# Mutating an antibody against Mediator subunit 31

How does an antibody grip a surface where oily and charged side chains sit side by side? The site on Mediator of RNA polymerase II transcription subunit 31, from Apansporoblastina, is largely helical and mixes aromatic rings with glutamates and an arginine. Covering the rings can be favorable, but stripping water from the neighboring charges has a cost.

The target sequence: MSGSRFERELEFVQLLCNPEYLRWLAHEGYFESEEFRSYLRYLEYWRRPEYSRFLSYPQCLAILERLNNGNVNDIMNNESLFSALGEQQYFIWLNKHREDWNKQ

The starting antibody Fv: VH: QVQLQQSGPEVVKPGASVKMSCKASGYEFFLHFMHWVRQKPGQGLDWIGYILPLIDKTDYDEKFKGKATLTSDTSTSTAYMELSSLRSEDTAVYYCARALGGFRTKYILAYWGQGTLVTVSS VL: DIVMTQSPDSLAVSLGERVTMNCKSSQSLYSSSLQKNLLAWYQQKPGQSPKLLIYWASTRASGVPDRFSGSGSGTDFTLTISSVQAEDVAVYYCQQALTGPTFGGGTKLEIK

Structure prediction before any mutation:
Amino acid sequence: MSGSRFERELEFVQLLCNPEYLRWLAHEGYFESEEFRSYLRYLEYWRRPEYSRFLSYPQCLAILERLNNGNVNDIMNNESLFSALGEQQYFIWLNKHREDWNKQ
Amino acid sequence: QVQLQQSGPEVVKPGASVKMSCKASGYEFFLHFMHWVRQKPGQGLDWIGYILPLIDKTDYDEKFKGKATLTSDTSTSTAYMELSSLRSEDTAVYYCARALGGFRTKYILAYWGQGTLVTVSS
Amino acid sequence: DIVMTQSPDSLAVSLGERVTMNCKSSQSLYSSSLQKNLLAWYQQKPGQSPKLLIYWASTRASGVPDRFSGSGSGTDFTLTISSVQAEDVAVYYCQQALTGPTFGGGTKLEIK
């Protein structure tokens, strides 16, 4: 796996915890694309210990499981889940900005 | 705000290859379709192809298969097009353009770069 | 490939006039899954990149003035400029978005 591919997939699989991106993906027809659904199934490899150790937000694996095994509408209509994800997203954003400050 | 900044003009001889870039900002680069479009001098628009960086998916218009190669680098938010075996009739402005949204509007070209002029002359 | 044919090739009008230009596709552009006609219009001013005006045949893109409107369905489409202004001097292209995009040959708008 190339470093560029690894970094992209690491970023994307963790973005599944972001309710804004989930909502956008649904609105823009991503979950209706078989190519995209195959990609989500492919991302299940992040559940293997040799990959999951790199996850800063391992709760993304629970979201991924729900996307691959459940109804997307059940996820989108779950207000408690979206509330929790919204709080996590702000925390994720704050930590990401702290890292950018250190690189400056 | 979405911005697409393309690399500068190229002057090359017949038979050469050229690789041009399109640096994106203001959005999540890997989630969106990036297209390339050719415009020969004084002529209309020809679609070349697209790349969706998220899944490394490319698609090309038939006349550009084997001629154009689309790649991207998500770490720099940059899309690339390489044109091979250039001839004088390949002299044109080449645009990158981002789709309006996702799969529902993947062929609606909402945001355009400034274009890269490629001149092929002996 | 879906062939897009535009008419007229060029037209010249006075400021404030209503302008229509036509686009015809070689096959229907209606998508039953999206319930839309997958036709877009672009404006290209001299020396500039194309700019999206209309998509889905009749939906105005963000920031496009109300004087631009699109209509039509199936194979026959029209772009209308209700009151032409000086900055509307451009070539206008239609484009089918049902498959890999193809563009019409363009209609050049000039001011008398």

Every complex here is a computer model, and every binding outcome is a prediction rather than a measurement. HC and LC mark the antibody's heavy and light chains, each numbered sequentially. Each candidate carries one mutation and is compared with the working design, the best so far.

## HC E28Y

Q: What happens when a CDR-H1 glutamate becomes tyrosine?

A: HC E28Y is predicted to bind better. The glutamate touches and hydrogen-bonds to target Y21, but sits near the like charge of target E11. Tyrosine lies against target E11, L15 and Y21. The ring probably fits this patch better than a long side chain reaching toward another acid. This becomes the working design.

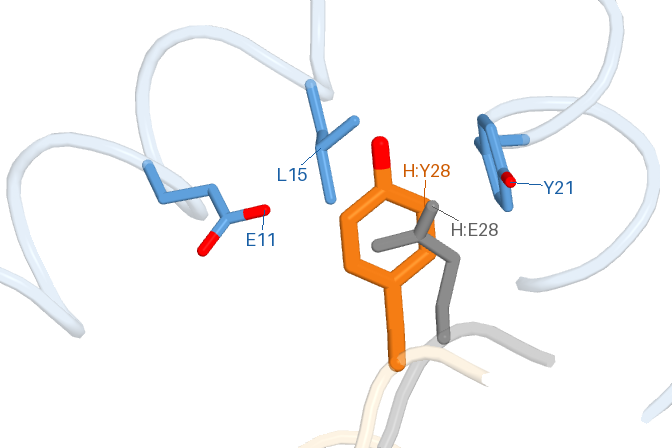
HC E28Y beside target E11, L15 and Y21, with the old side chain gray, the new one orange and the target's residues blue. These views use one predicted model apiece and draw its polar contacts as dashes; a bond that most other predictions lack is treated as absent in the text.

## HC I55M

Q: How does methionine compare with isoleucine in CDR-H2?

A: HC I55M is expected to be a stronger binder. Isoleucine contacts target Y39, while methionine also reaches F36, and HC L54 picks up a backbone hydrogen bond to target R8. A flexible, unbranched chain may settle more easily against these rings. The mutation is kept.

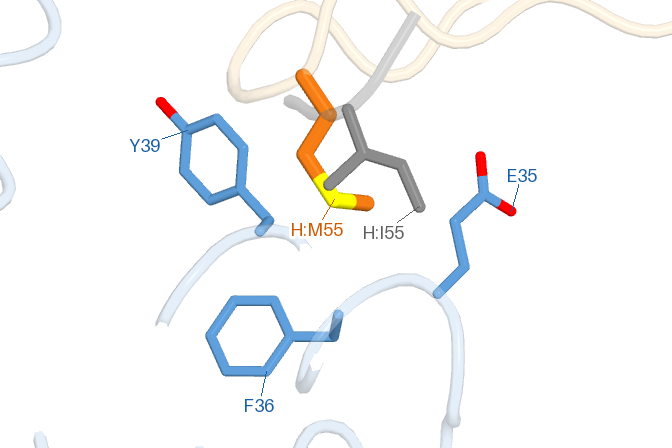
HC I55M with target E35, F36 and Y39.

## HC F30M

Q: What about methionine in place of a CDR-H1 phenylalanine?

A: HC F30M is predicted to strengthen binding. Methionine keeps the ring's contacts with target R8, E11 and F12 but gives up L15. Elsewhere, HC M55 gains contact with target E35, and HC D56 loses its salt bridge to target R8. These exchanges do not clearly explain the gain, though a pliable side chain may let the loops seat better. HC M30 joins the working design.

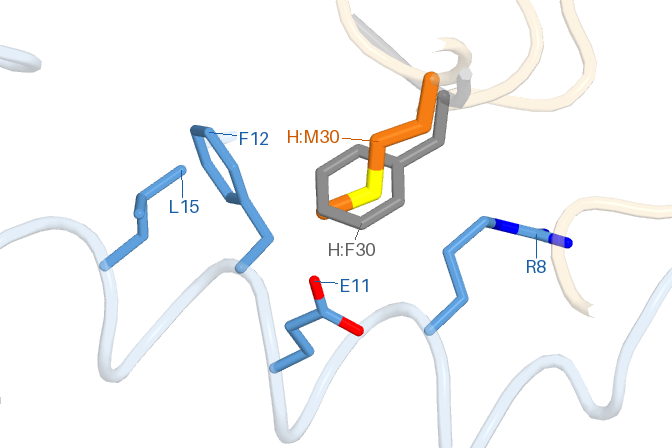
HC F30M with target R8, E11, F12 and L15.

## LC A61E

Q: What does a negative charge in CDR-L2 do?

A: LC A61E leaves predicted binding about the same. Neither alanine nor glutamate holds a lasting contact with the target, so the charge presumably has little to act on. Alanine stays.

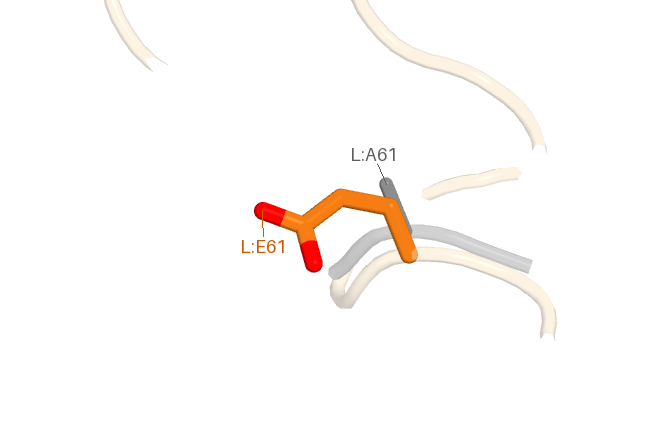
LC A61E, with no target residue near enough to draw.

## HC T105S

Q: How does removing a methyl group in CDR-H3 play out?

A: HC T105S is about as likely to bind, by the model. Threonine and serine both just graze target E28, suggesting that the methyl contributes little. The mutation is set aside.

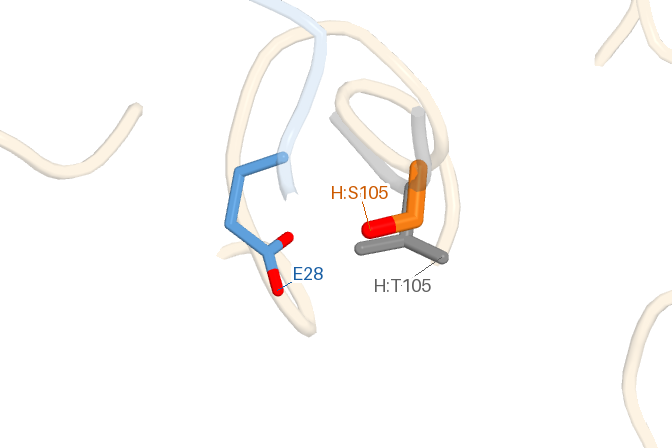
HC T105S near target E28.

## HC H32F

Q: What follows when a CDR-H1 histidine becomes phenylalanine?

A: HC H32F is a comparable predicted binder. Both rings rest against target W24, but only histidine hydrogen-bonds to target Q104. That bond appears dispensable, or the greasier ring offsets its loss. The working design keeps histidine.

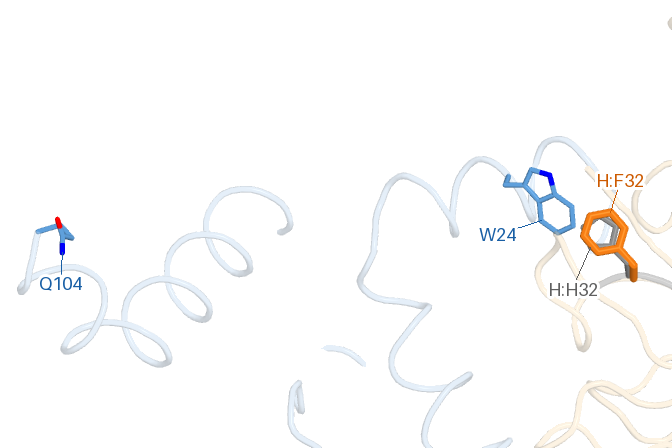
HC H32F with target W24 and Q104.

## HC Y28D

Q: How does aspartate fare at HC position 28?

A: HC Y28D is predicted to bind about as well. In the current working design, tyrosine hydrogen-bonds to target E11 and touches E11, L15 and H97. Aspartate trades all this for a hydrogen bond to target Y21, while HC L54 loses contact with target F36.

The contacts do not readily explain the tie, but it shows that the model tolerates an acid here. Being shorter than the original glutamate, aspartate may keep its charge farther from target E11. Tyrosine remains.

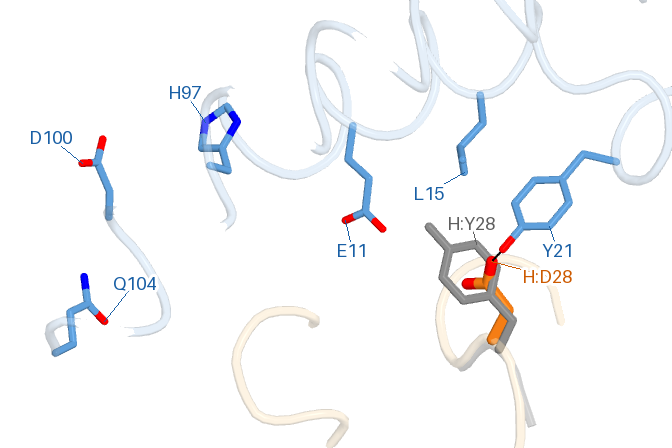
HC Y28D with target E11, L15, Y21, H97, D100 and Q104.

## HC Y107N

Q: What if a CDR-H3 tyrosine shrinks to asparagine?

A: With HC Y107N, predicted binding is essentially unchanged. Neither residue consistently meets the target, which probably explains why losing a large ring matters so little. It is not adopted.

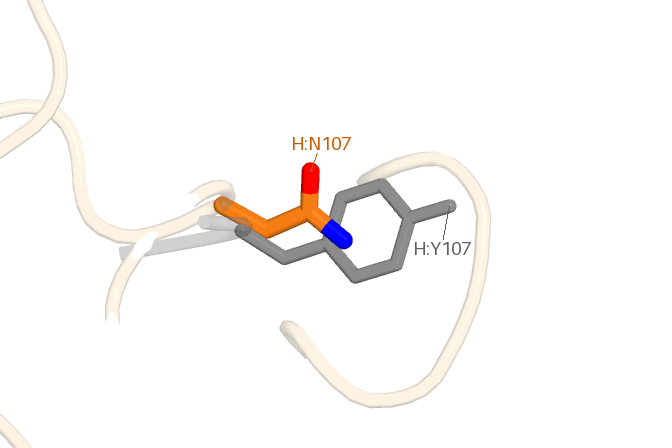
HC Y107N, with no target residue within drawing range.

## LC L34N

Q: What is the effect of a polar residue replacing a CDR-L1 leucine?

A: LC L34N is expected to bind much like the working design. The position lies off the interface before and after, so its polarity seems unimportant to the target. Leucine is retained.

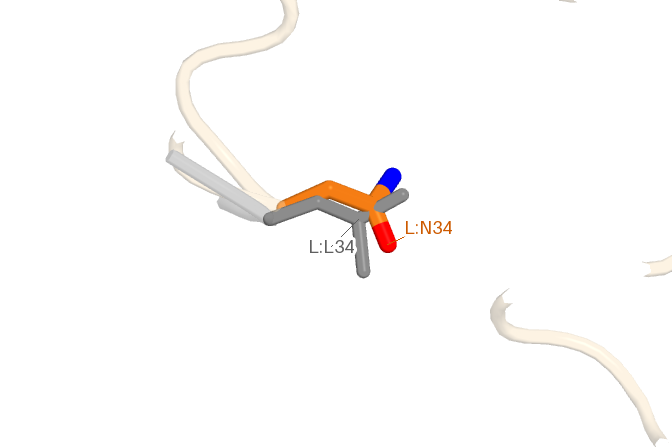
LC L34N, with no target residue close enough to show.

## HC Y27F

Q: What comes of removing a hydroxyl in CDR-H1?

A: HC Y27F makes no appreciable difference to predicted binding. Tyrosine only brushes target D100 and Q104, and phenylalanine has no persistent contact. Such glancing encounters probably add little. The working design stands.

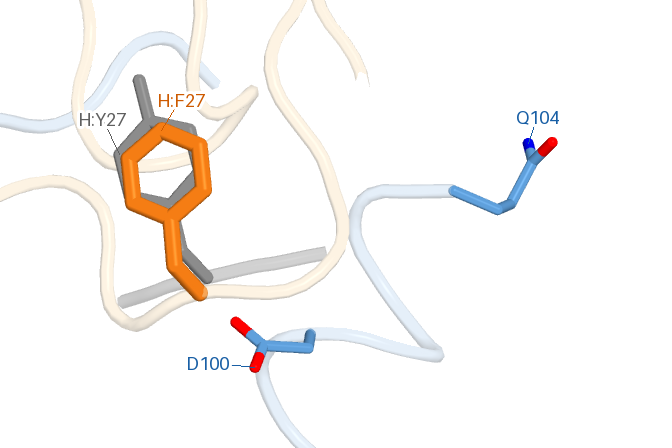
HC Y27F near target D100 and Q104.

## HC P53A

Q: How does CDR-H2 respond when proline becomes alanine?

A: HC P53A is a similar predicted binder. The backbone hydrogen bond to target R8 survives, evidently without needing proline's ring. HC D56 regains its salt bridge to target R8, while HC T74 loses contact with that arginine and HC M55 with target E35. These shifts may cancel out, and proline stays.

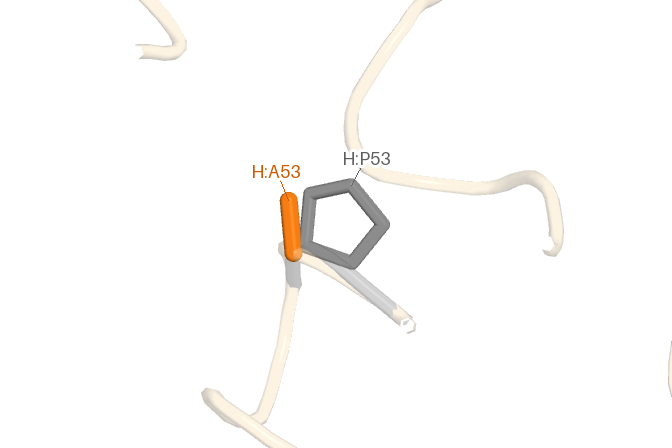
HC P53A, with no target residue near enough to include.

## HC Y28F

Q: How does phenylalanine compare with tyrosine at HC position 28?

A: HC Y28F is expected to bind about equally well. It loses the hydrogen bond to target E11, still touches E11, L15 and H97, and adds Y21. As with aspartate, the bond to target E11 looks optional. The mutation is not carried forward.

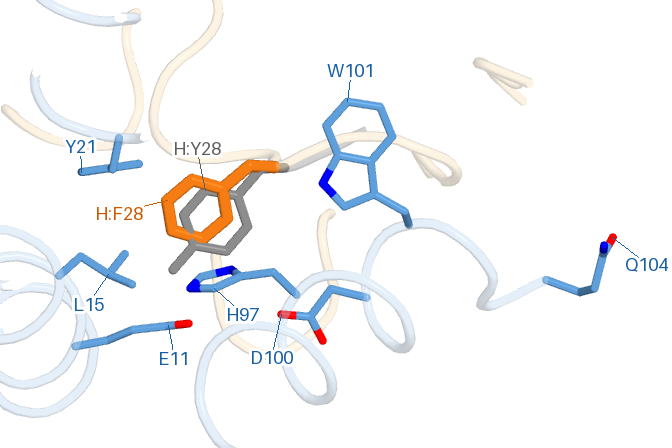
HC Y28F with target E11, L15, Y21, H97, D100, W101 and Q104.

## HC D56Q

Q: What happens when a CDR-H2 aspartate becomes glutamine?

A: HC D56Q holds predicted binding roughly level. Aspartate only skims target R8 in the working design, whereas glutamine lies against it; HC L54 also loses contact with target F36. With no salt bridge to give up, the charge seems expendable. Aspartate is left in place.

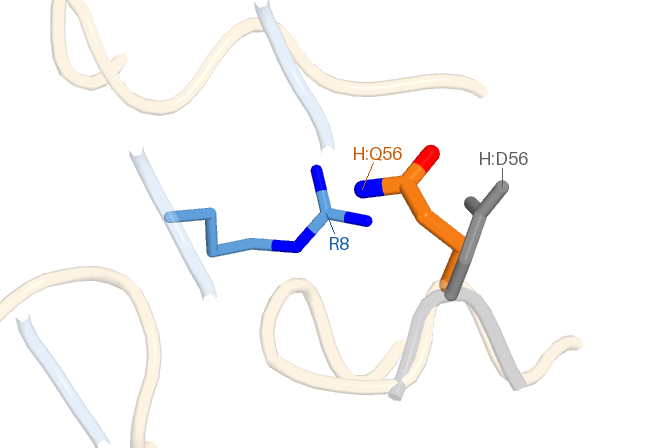
HC D56Q beside target R8.

## HC L54E

Q: What does glutamate do in place of a CDR-H2 leucine?

A: HC L54E is predicted to bind far worse. Leucine nestles against target F12, F36 and Y39, with backbone hydrogen bonds to R8 and Y39. Glutamate keeps those bonds and adds a side-chain hydrogen bond to Y39 and contact with R8, but loses F36.

The disturbance spreads: HC Y28 loses its hydrogen bond to target E11, HC M30 its contact with target F12, and HC P53 its backbone bond to target R8. Pushing a polar, charged group among aromatic rings likely costs more than the new bond repays. Leucine stays.

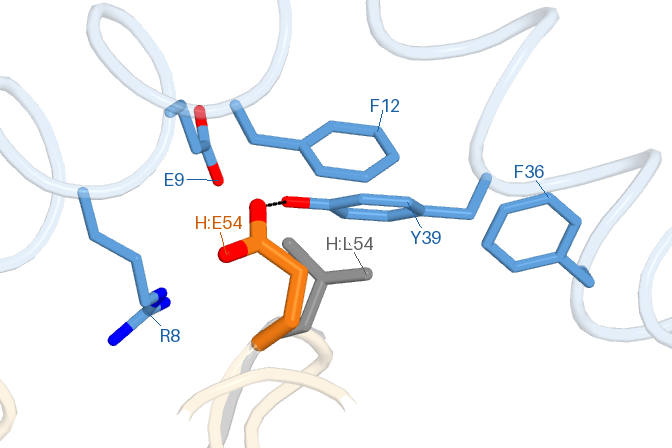
HC L54E with target R8, E9, F12, F36 and Y39.

## HC L54Q

Q: And how does glutamine fare at the same position?

A: HC L54Q is predicted to weaken binding, though less severely than glutamate. It makes the same contacts as glutamate, again missing target F36. HC Y28 loses its hydrogen bond to target E11, and HC M30 slips off target E11 and F12. Since a neutral amide also suffers, polarity itself seems unwelcome here, with negative charge probably adding to the penalty. The working design is unchanged.

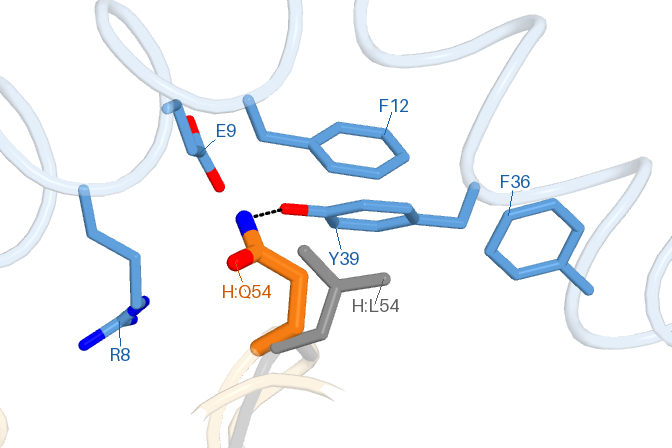
HC L54Q with target R8, E9, F12, F36 and Y39.

## The resulting design

The best design combines HC E28Y, I55M and F30M. It is predicted to bind far better than the starting antibody, and its interface is modeled with confidence.

Its sequence: VH: QVQLQQSGPEVVKPGASVKMSCKASGYYFMLHFMHWVRQKPGQGLDWIGYILPLMDKTDYDEKFKGKATLTSDTSTSTAYMELSSLRSEDTAVYYCARALGGFRTKYILAYWGQGTLVTVSS VL: DIVMTQSPDSLAVSLGERVTMNCKSSQSLYSSSLQKNLLAWYQQKPGQSPKLLIYWASTRASGVPDRFSGSGSGTDFTLTISSVQAEDVAVYYCQQALTGPTFGGGTKLEIK

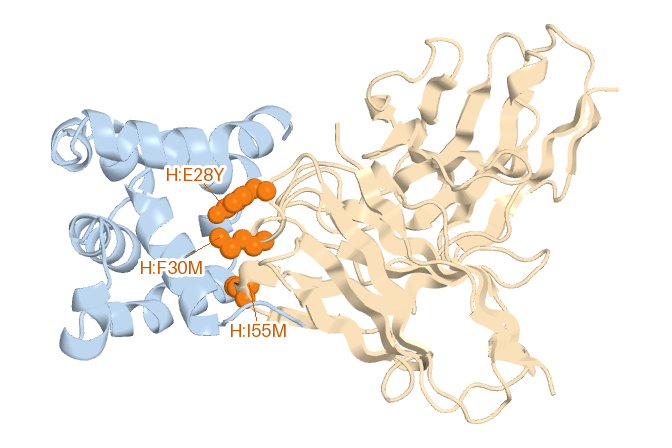
The whole final complex, with the target pale blue, the binder pale orange and side chains that differ from the start as orange spheres.

## What this target wants

The predictions favor a heavy-chain interface with nonpolar side chains over the target's aromatic rings. The clearest preference is for leucine at HC 54, against target F12, F36 and Y39. Flexible methionines are favored at HC 55, against target E35, F36 and Y39, and at HC 30, against target R8, E11 and F12. HC 28 accepts tyrosine, phenylalanine or aspartate, and HC 32 takes either histidine or phenylalanine beside target W24.

Other modeled contacts go untested. HC L31 touches target F12 and W24, HC F103 covers target G29, Y30, S33 and F36, and the CDR-H3 backbone hydrogen-bonds to target E28. HC K57 and R104 form salt bridges with target E35 and E32, respectively.

The predictions argue against glutamate at HC 28 and, above all, against polar or acidic side chains at HC 54, even when they add a hydrogen bond. They show little to gain from the mutations tried at the fringe or in the light chain.